Tuning a minibinder against a Bacteroidales four helix bundle protein

The site on this four helix bundle protein from Bacteroidales mixes aromatic and aliphatic side chains with acids and bases on a largely helical surface. Covering nonpolar groups can drive association, while taking water away from charged ones has a cost, and a binder has to balance the two.

Target sequence: MEADNNRQKVFYDGIDWKKLRFYQKADTLYQMTFVFCKRFLPPYGDRTVDQMVQAARSGKQNIVEGSEDGKTSTEMELRLLNVARSSLQELRQDYEDYLNTRRLVTWGSAHPRYDALLSFCRLHNAYADYAPIVEKCTDEEFCNIALSVCHITDKMMCSYLDYLQKRFIEQGGLKERMYAARTGYRQKIDSQMKALKSENAALKEEIKRLKELLKEKKG

Starting minibinder, 69 residues: MSRSFRGFRPFEEFDSLADFLRYIDRRASPELAVAILRDALKNPDLSPKDRKMAQNQLHFKEWIVALRQ

Predicted starting complex, target first:
């Protein structure tokens, strides 16, 4: 459908999932997080480093898996993308915790750079666009850049999830199709179990009858 | 009075400010982008929304230039 092709252009910078704009931002967050940890966290054995890298990795990897599984199951795509969103919220919290524990400021709409930063993050997806900034900025600035990318990435993913859900509503609704499939499968299994139980009972009765017949003939 | 910048299309040739900003971000150094955006902001016909968007981008580019110092 032409409408679906137009929506593909809004979310993709190409044909495959590597070109999804929110995937590119998640990949950038992953690369930024390595830079953050190297610049601002202790170099050895820091559990925060492991936690932040894993959250960023999980966020990016669940987008990859969601897109691949989405070729055959939109339900799996929706599920994995929501797991990816959860991972990115964990990463967001890690950056916020860095700011809070050092009494640094999380920028809000009153901050003079807040709107400019959001505008930049909406336009730019690749790490190369962020590298000149994040390799030289302060820890407060870094965290706020990362928070803005996390925010924009999550909003883009929500829009994509809404698009997927609307497509399934047009085809009878995701919940209704999922429920119908699960209920039909369960009903089929239950019916098969009841039929097997009845057959088993009938066979047991026939075995009893034949055993009685054998006893009578032996006589 | 928009200026001509060597090798760059002026804002008036774009369908939207967002398209112009993406074009500038892909092709101009931060220093050149500051100059281009300052010139674009001289246009009195920019909508309030477009003017704010351009100002935000200018402030951000100025920040990048300052970091390079």
């Amino acid at each position: 459908m032409e409408a679906d092709n137009n929506r593909q252009k809004v979310f993709y910078d190409g044909i495959d999932w590597k070109k999804l704009r929110f995937y590119q931002k998640a990949d950038t967050l992953y690369q930024m997080t390595f830079v953050f940890c190297k610049r601002f966290l202790p170099p050895y054995g820091d559990r925060t480093v492991d936690q932040m890298v894993q959250a960023a990795r999980s966020g990016k990897q669940n987008i990859v898996e969601g897109s691949e599984d989405g070729k055959t199951s939109t339900e799996m795509e929706l599920r994995l993308l929501n797991v990816a969103r959860s991972s990115l919220q964990e990463l967001r919290q890690d950056y916020e915790d860095y700011l809070n524990t050092r009494r640094l400021v999380t920028w809000g709409s009153a901050h003079p750079r807040y709107d400019a930063l959001l505008s930049f993050c909406r336009l730019h997806n690749a790490y190369a666009d962020y590298a000149p900034i994040v390799e030289k900025c302060t820890d407060e600035e870094f965290c706020n850049i990362a928070l803005s990318v996390c925010h924009i990435t999550d909003k883009m993913m929500c829009s994509y999830l809404d698009y997927l859900q609307k497509r399934f509503i047009e085809q009878g609704g995701l919940k209704e199709r999922m429920y119908a499939a699960r209920t039909g499968y369960r009903q089929k299994i239950d019916s098969q179990m009841k039929a097997l139980k009845s057959e088993n009972a009938a066979l047991k009765e026939e075995i009893k009858r034949l055993k009685e017949l054998l006893k009578e003939k032996k006589g | 009075m928009s200026r001509s910048f060597r090798g760059f299309r002026p804002f008036e040739e774009f369908d939207s400010l967002a398209d112009f900003l993406r074009y500038i971000d892909r092709r101009a150094s931060p220093e050149l982008a500051v100059a281009i955006l300052r010139d674009a902001l001289k246009n009195p016909d920019l909508s309030p929304k477009d003017r704010k968007m351009a100002q935000n981008q200018l402030h951000f580019k100025e920040w990048i230039v300052a970091l390079r110092q």

All structures and binding effects described here come from computation, and none has been measured in a laboratory. Each mutant is made from the best design so far, called the template, and is compared with it.

The first mutant, H59V+R68Q, changes two residues in binder helix 3, neither in steady contact with the target. It should bind the target more avidly than the starting design, and it becomes the template. V59 rests against target A116, and Q68 grazes target K136. Nearby, binder W63 gains a hydrogen bond to target E141, while binder F60 loses its contact with A116. A compact valine plausibly suits the small nonpolar alanine, but neither substitution is tested alone.

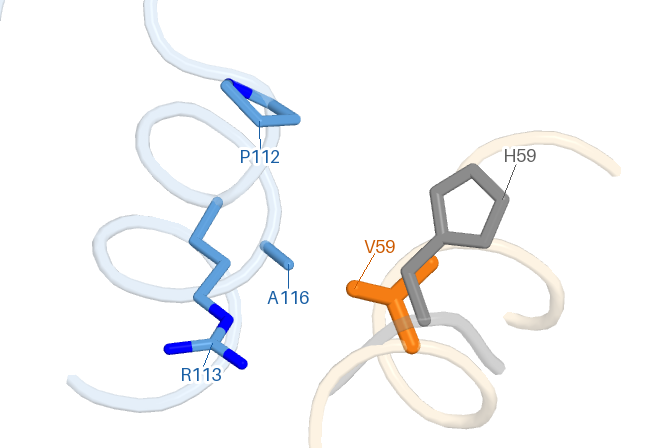
Binder H59V with target P112, R113 and A116, the old side chain in gray, the new one in orange and the target residues in blue. Each close-up shows one of several predicted models, with close polar atoms joined by dashes; the text goes by what most predictions agree on, which may be fewer bonds.

Q57F+L67N also falls in helix 3, where binder Q57 brushes target F120, L123 and H124, and binder L67 lies against target I133 and C137. When the pair is modeled, the complex is strongly destabilized, and the template stays. No reliable binding geometry emerges. Asparagine may be too polar to replace the leucine, or phenylalanine too bulky for position 57.

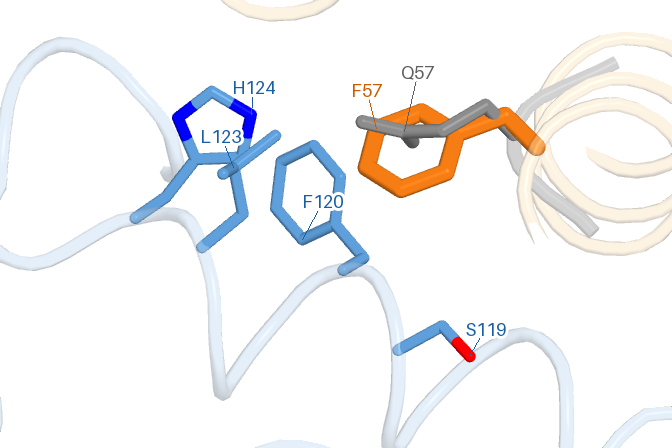
Binder Q57F with target S119, F120, L123 and H124.

Q57D+W63L changes the same lightly engaged glutamine along with W63, whose ring reaches from helix 3 to target W107, R113, I133, E141 and I145. Under these substitutions, predicted affinity moves sharply downward, and neither is kept. The binder cannot be placed with confidence. Leucine lacks both the breadth of the indole and its hydrogen bond to E141, a likely cost, although the new charge at 57 may contribute.

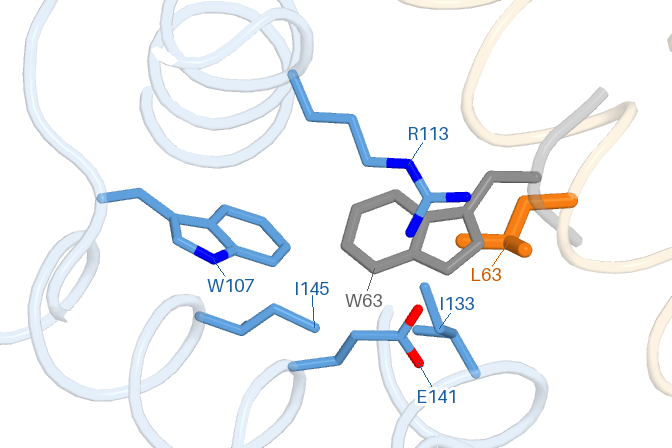
Binder W63L with target W107, R113, I133, E141 and I145.

R22L+W63I replaces that tryptophan together with binder R22, a helix 1 residue that hydrogen bonds to the backbone of target L123. Following the change, the modeled complex shows severely impaired binding, so the template is retained. There is no dependable arrangement to inspect. Neither new side chain can form a hydrogen bond, and isoleucine probably cannot cover the surface that tryptophan spans.

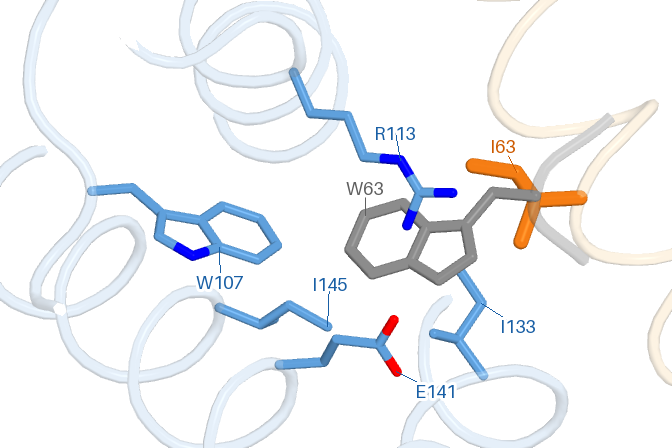
Binder W63I with target W107, R113, I133, E141 and I145.

N56L alters a helix 3 asparagine lying against target D115, A116 and S119. After this substitution, the binder is predicted to bind about as before, and the template keeps N56. Leucine meets the same residues, and binder Q57 picks up a hydrogen bond to target S119. A nonpolar side chain of similar size appears to fit, with no net advantage in this setting.

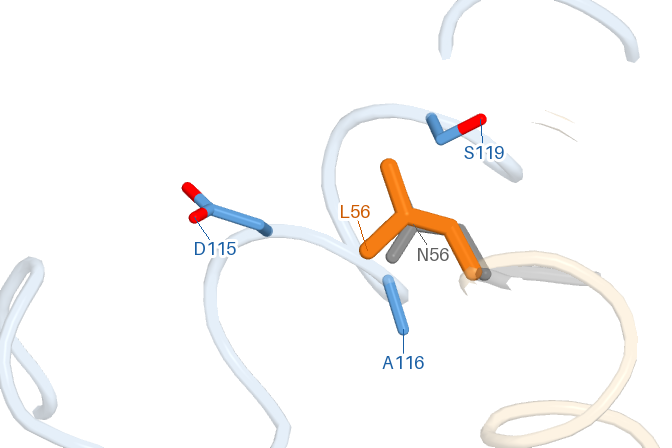
Binder N56L with target D115, A116 and S119.

I64E puts an acid in helix 3, where the isoleucine only skims target P132 and I133. Relative to the template, it is predicted to be roughly neutral for binding and is not adopted. E64 lies against I133. Its methylene groups may supply some nonpolar contact while the carboxylate stays in water.

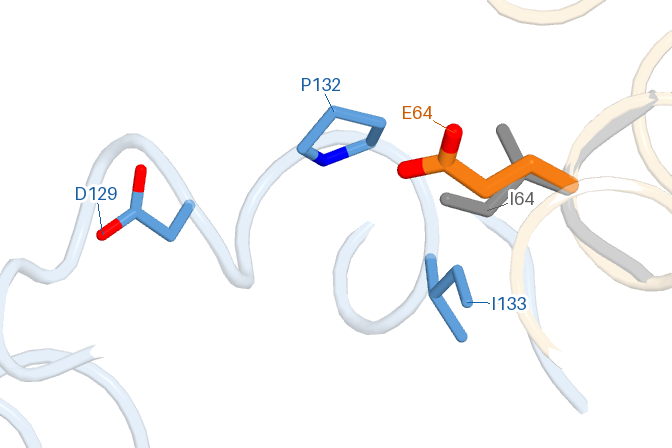
Binder I64E with target D129, P132 and I133.

N56K+Q68E adds two charges to helix 3, where N56 meets target D115, A116 and S119, and Q68 just reaches target K136. This mutant should bind far less avidly than the template and is dropped. Pairing lysine with D115 and glutamate with K136 looks reasonable on paper, yet no credible bound structure results. One possibility is that position 56 sits too close to the target to keep a lysine hydrated, though the glutamate could also be responsible.

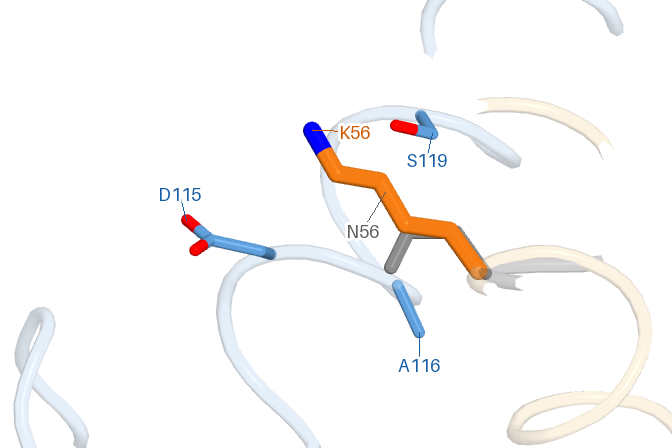
Binder N56K with target D115, A116 and S119.

K52R exchanges one base for another at a helix 3 position that has no persistent target contact in the template. When it is modeled, the stability of the complex is essentially unaffected, and K52 stays. The arginine does form a salt bridge with target D115. Ion pairs at the edge of an interface often repay little more than their cost in hydration and side chain freedom, which may be the case here.

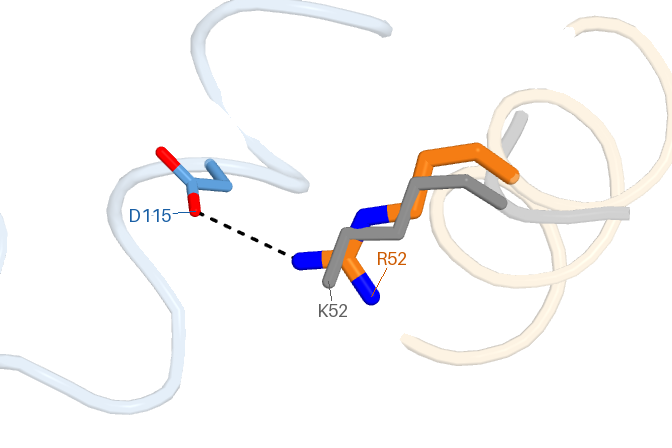
Binder K52R with target D115.

R26K makes the opposite exchange in helix 1, where the arginine forms a salt bridge with target D129. Under R26K, computed affinity hardly moves, and the template is unchanged. The lysine has no lasting contact with the target, which suggests that the lost bridge contributes little.

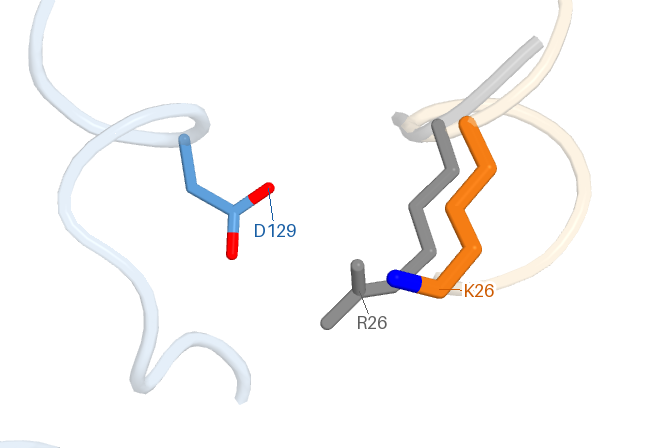
Binder R26K with target D129.

R6P+Q57H combines a loop position that has no steady target contact with the helix 3 glutamine that brushes target F120, L123 and H124. Following these substitutions, the complex shows improved predicted binding, and the mutant becomes the template. H57 settles against F120, while P6 stays off the target. Histidine may offer a useful ring contact while being smaller and more polar than phenylalanine. Proline could also help by stiffening the loop, so the credit cannot be assigned.

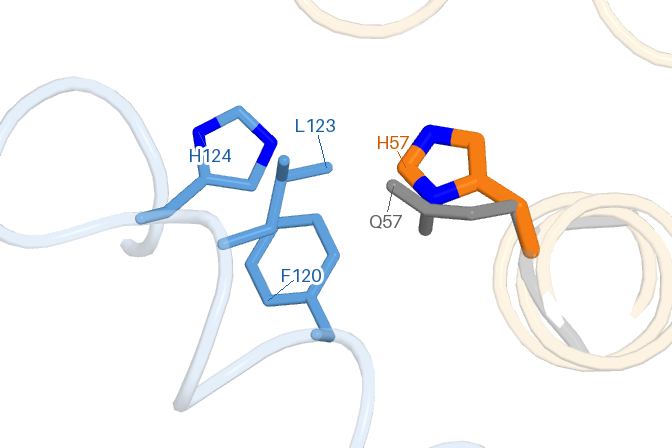
Binder Q57H with target F120, L123 and H124.

F60L+W63E replaces two aromatic residues in helix 3. F60 contacts target A116, L117, F120 and I133, while W63 spans target W107, R113, I133 and I145 and hydrogen bonds to E141. After this change, the binder is expected to bind much more loosely, and both rings are retained. No trustworthy placement is found. Lost nonpolar surface is a likely cause, perhaps compounded by putting an acid near target E141.

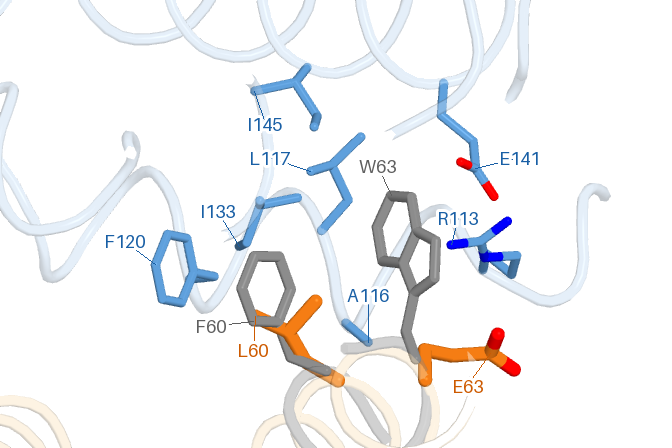
Binder F60L+W63E with target R113, A116, L117, F120, I133, E141 and I145.

N56L is now made on the template carrying P6 and H57, where the asparagine touches target D115 and A116. It is predicted to be strongly beneficial for binding, and this mutant takes over as the template. L56 covers both residues and extends to target S119. Leucine may lie there at a lower desolvation cost than an amide, but it has the same partners in the earlier, neutral mutant, so contacts alone do not explain the gain. The two backgrounds differ only by R6P+Q57H, and the neighboring histidine may help the leucine seat well.

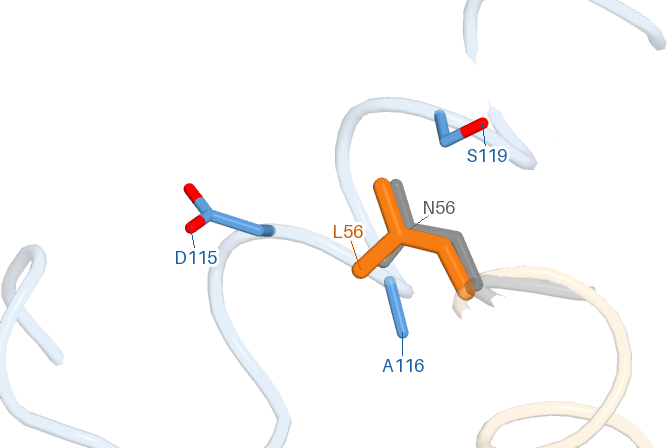
Binder N56L with target D115, A116 and S119.

S4A+A66E changes a loop serine and a helix 3 alanine, neither in regular contact with the target. The mutant should bind much as the template does and is not carried forward. E66 forms a salt bridge with target R113, apparently another peripheral ion pair with little net value.

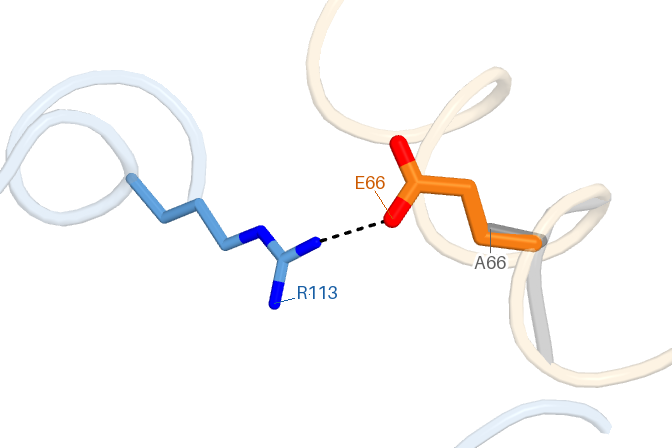
Binder A66E with target R113.

S4A alone removes the hydroxyl from that loop serine, which has no steady partner on the target. When it is modeled, the complex is about as stable as before, so S4 remains. Alanine makes no lasting contact either. This argues against S4A masking a benefit from A66E in the preceding mutant.

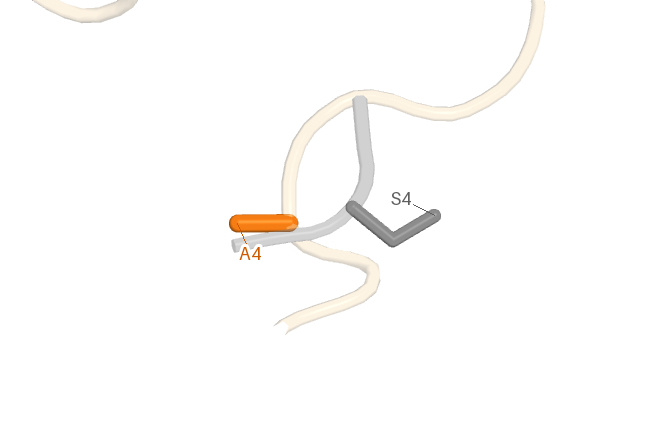
Binder S4A, with no target residue near enough to be drawn.

A35E+I64E introduces acids at A35 in helix 2, which has no stable target contact, and at I64, which in this template rests against target I133. Under the pair, predicted affinity falls steeply, and the template stands. The model cannot settle on a bound arrangement. I64E is tolerated on an earlier template, so either the isoleucine has come to matter more or A35E does harm, perhaps within the binder's own fold.

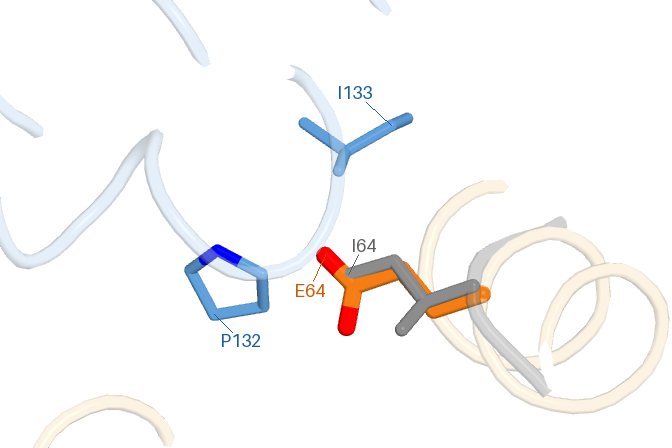
Binder I64E, laid onto the earlier design's pose, with target P132 and I133.

M53L+I64E again replaces the isoleucine against target I133, together with a helix 3 methionine that lightly touches target S119. Following these substitutions, the computed complex shows greatly impaired binding, and neither is kept. Its geometry is too uncertain to read contacts from. Methionine to leucine is usually a mild change, which points toward the shared glutamate without proving it responsible.

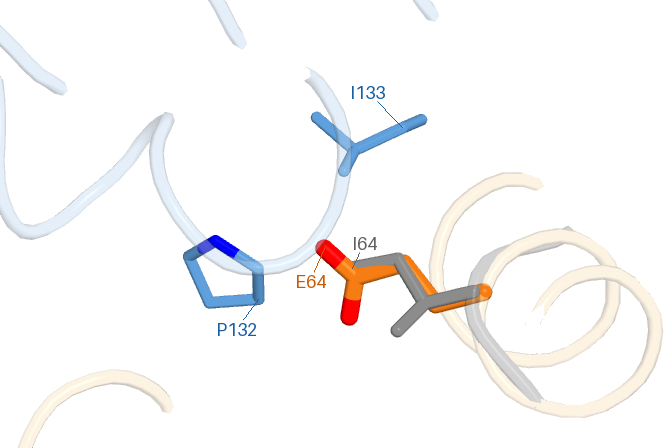
Binder I64E from M53L+I64E, laid onto the earlier design's pose, with target P132 and I133.

K42Q+I64E couples the same replacement beside target I133 with a change to a helix 2 lysine that has no consistent target contact. After this pair, the binder is predicted to bind far more loosely, and the template is kept. Again no reliable complex emerges. Three different partner substitutions with the same outcome suggest that this template tolerates an acid at 64 poorly, perhaps because the position now sits more snugly against I133. I64E is not tested alone in this background, so that remains an inference.

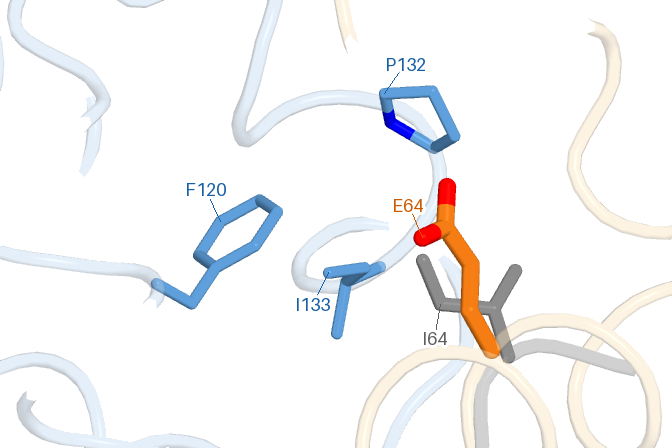
Binder I64E from K42Q+I64E, with target F120, P132 and I133.

The best design overall carries R6P+N56L+Q57H+H59V+R68Q. Its predicted binding is far better than that of the starting design, and its interface is modeled with confidence.

Final sequence: MSRSFPGFRPFEEFDSLADFLRYIDRRASPELAVAILRDALKNPDLSPKDRKMAQLHLVFKEWIVALQQ

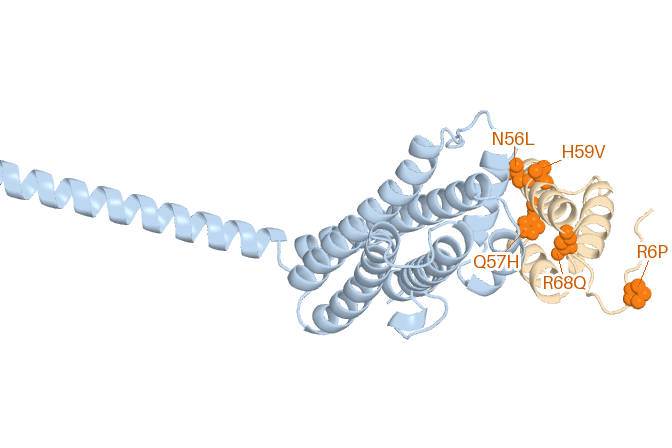
The whole final complex, with the target in pale blue, the binder in pale orange and the side chains that differ from the start as orange spheres.

The predictions favor a binder that lays a largely nonpolar face of helix 3 across this site. At its center, binder F60 covers target A116, L117, F120 and I133, and binder W63 lies among target W107, R113, I133 and I145 while hydrogen bonding to E141. Large aromatic rings are the supported choice at both positions. Every mutant that replaces W63 fares much worse, although each has a second substitution, and F60 is changed only alongside it.

Around that center, the models favor leucine at 56 against target D115, A116 and S119, once P6 and H57 are present. Histidine at 57 against target F120 and valine at 59 against target A116 each arrive as half of a favorable pair. Binder I64 and L67 are best left aliphatic beside target I133. Helix 1 supports the interface, with L21 against target L123, R22 hydrogen bonding to that residue's backbone, and D25 hydrogen bonding to target H124.

The predictions argue against shrinking the aromatic residues and, on the evidence of paired substitutions, against placing charges at 56, 57 or 64. Salt bridges from binder positions 26, 52 and 66 make little difference to computed binding. A neutral result holds only for the template on which it is obtained, so a substitution is worth modeling again after nearby positions change.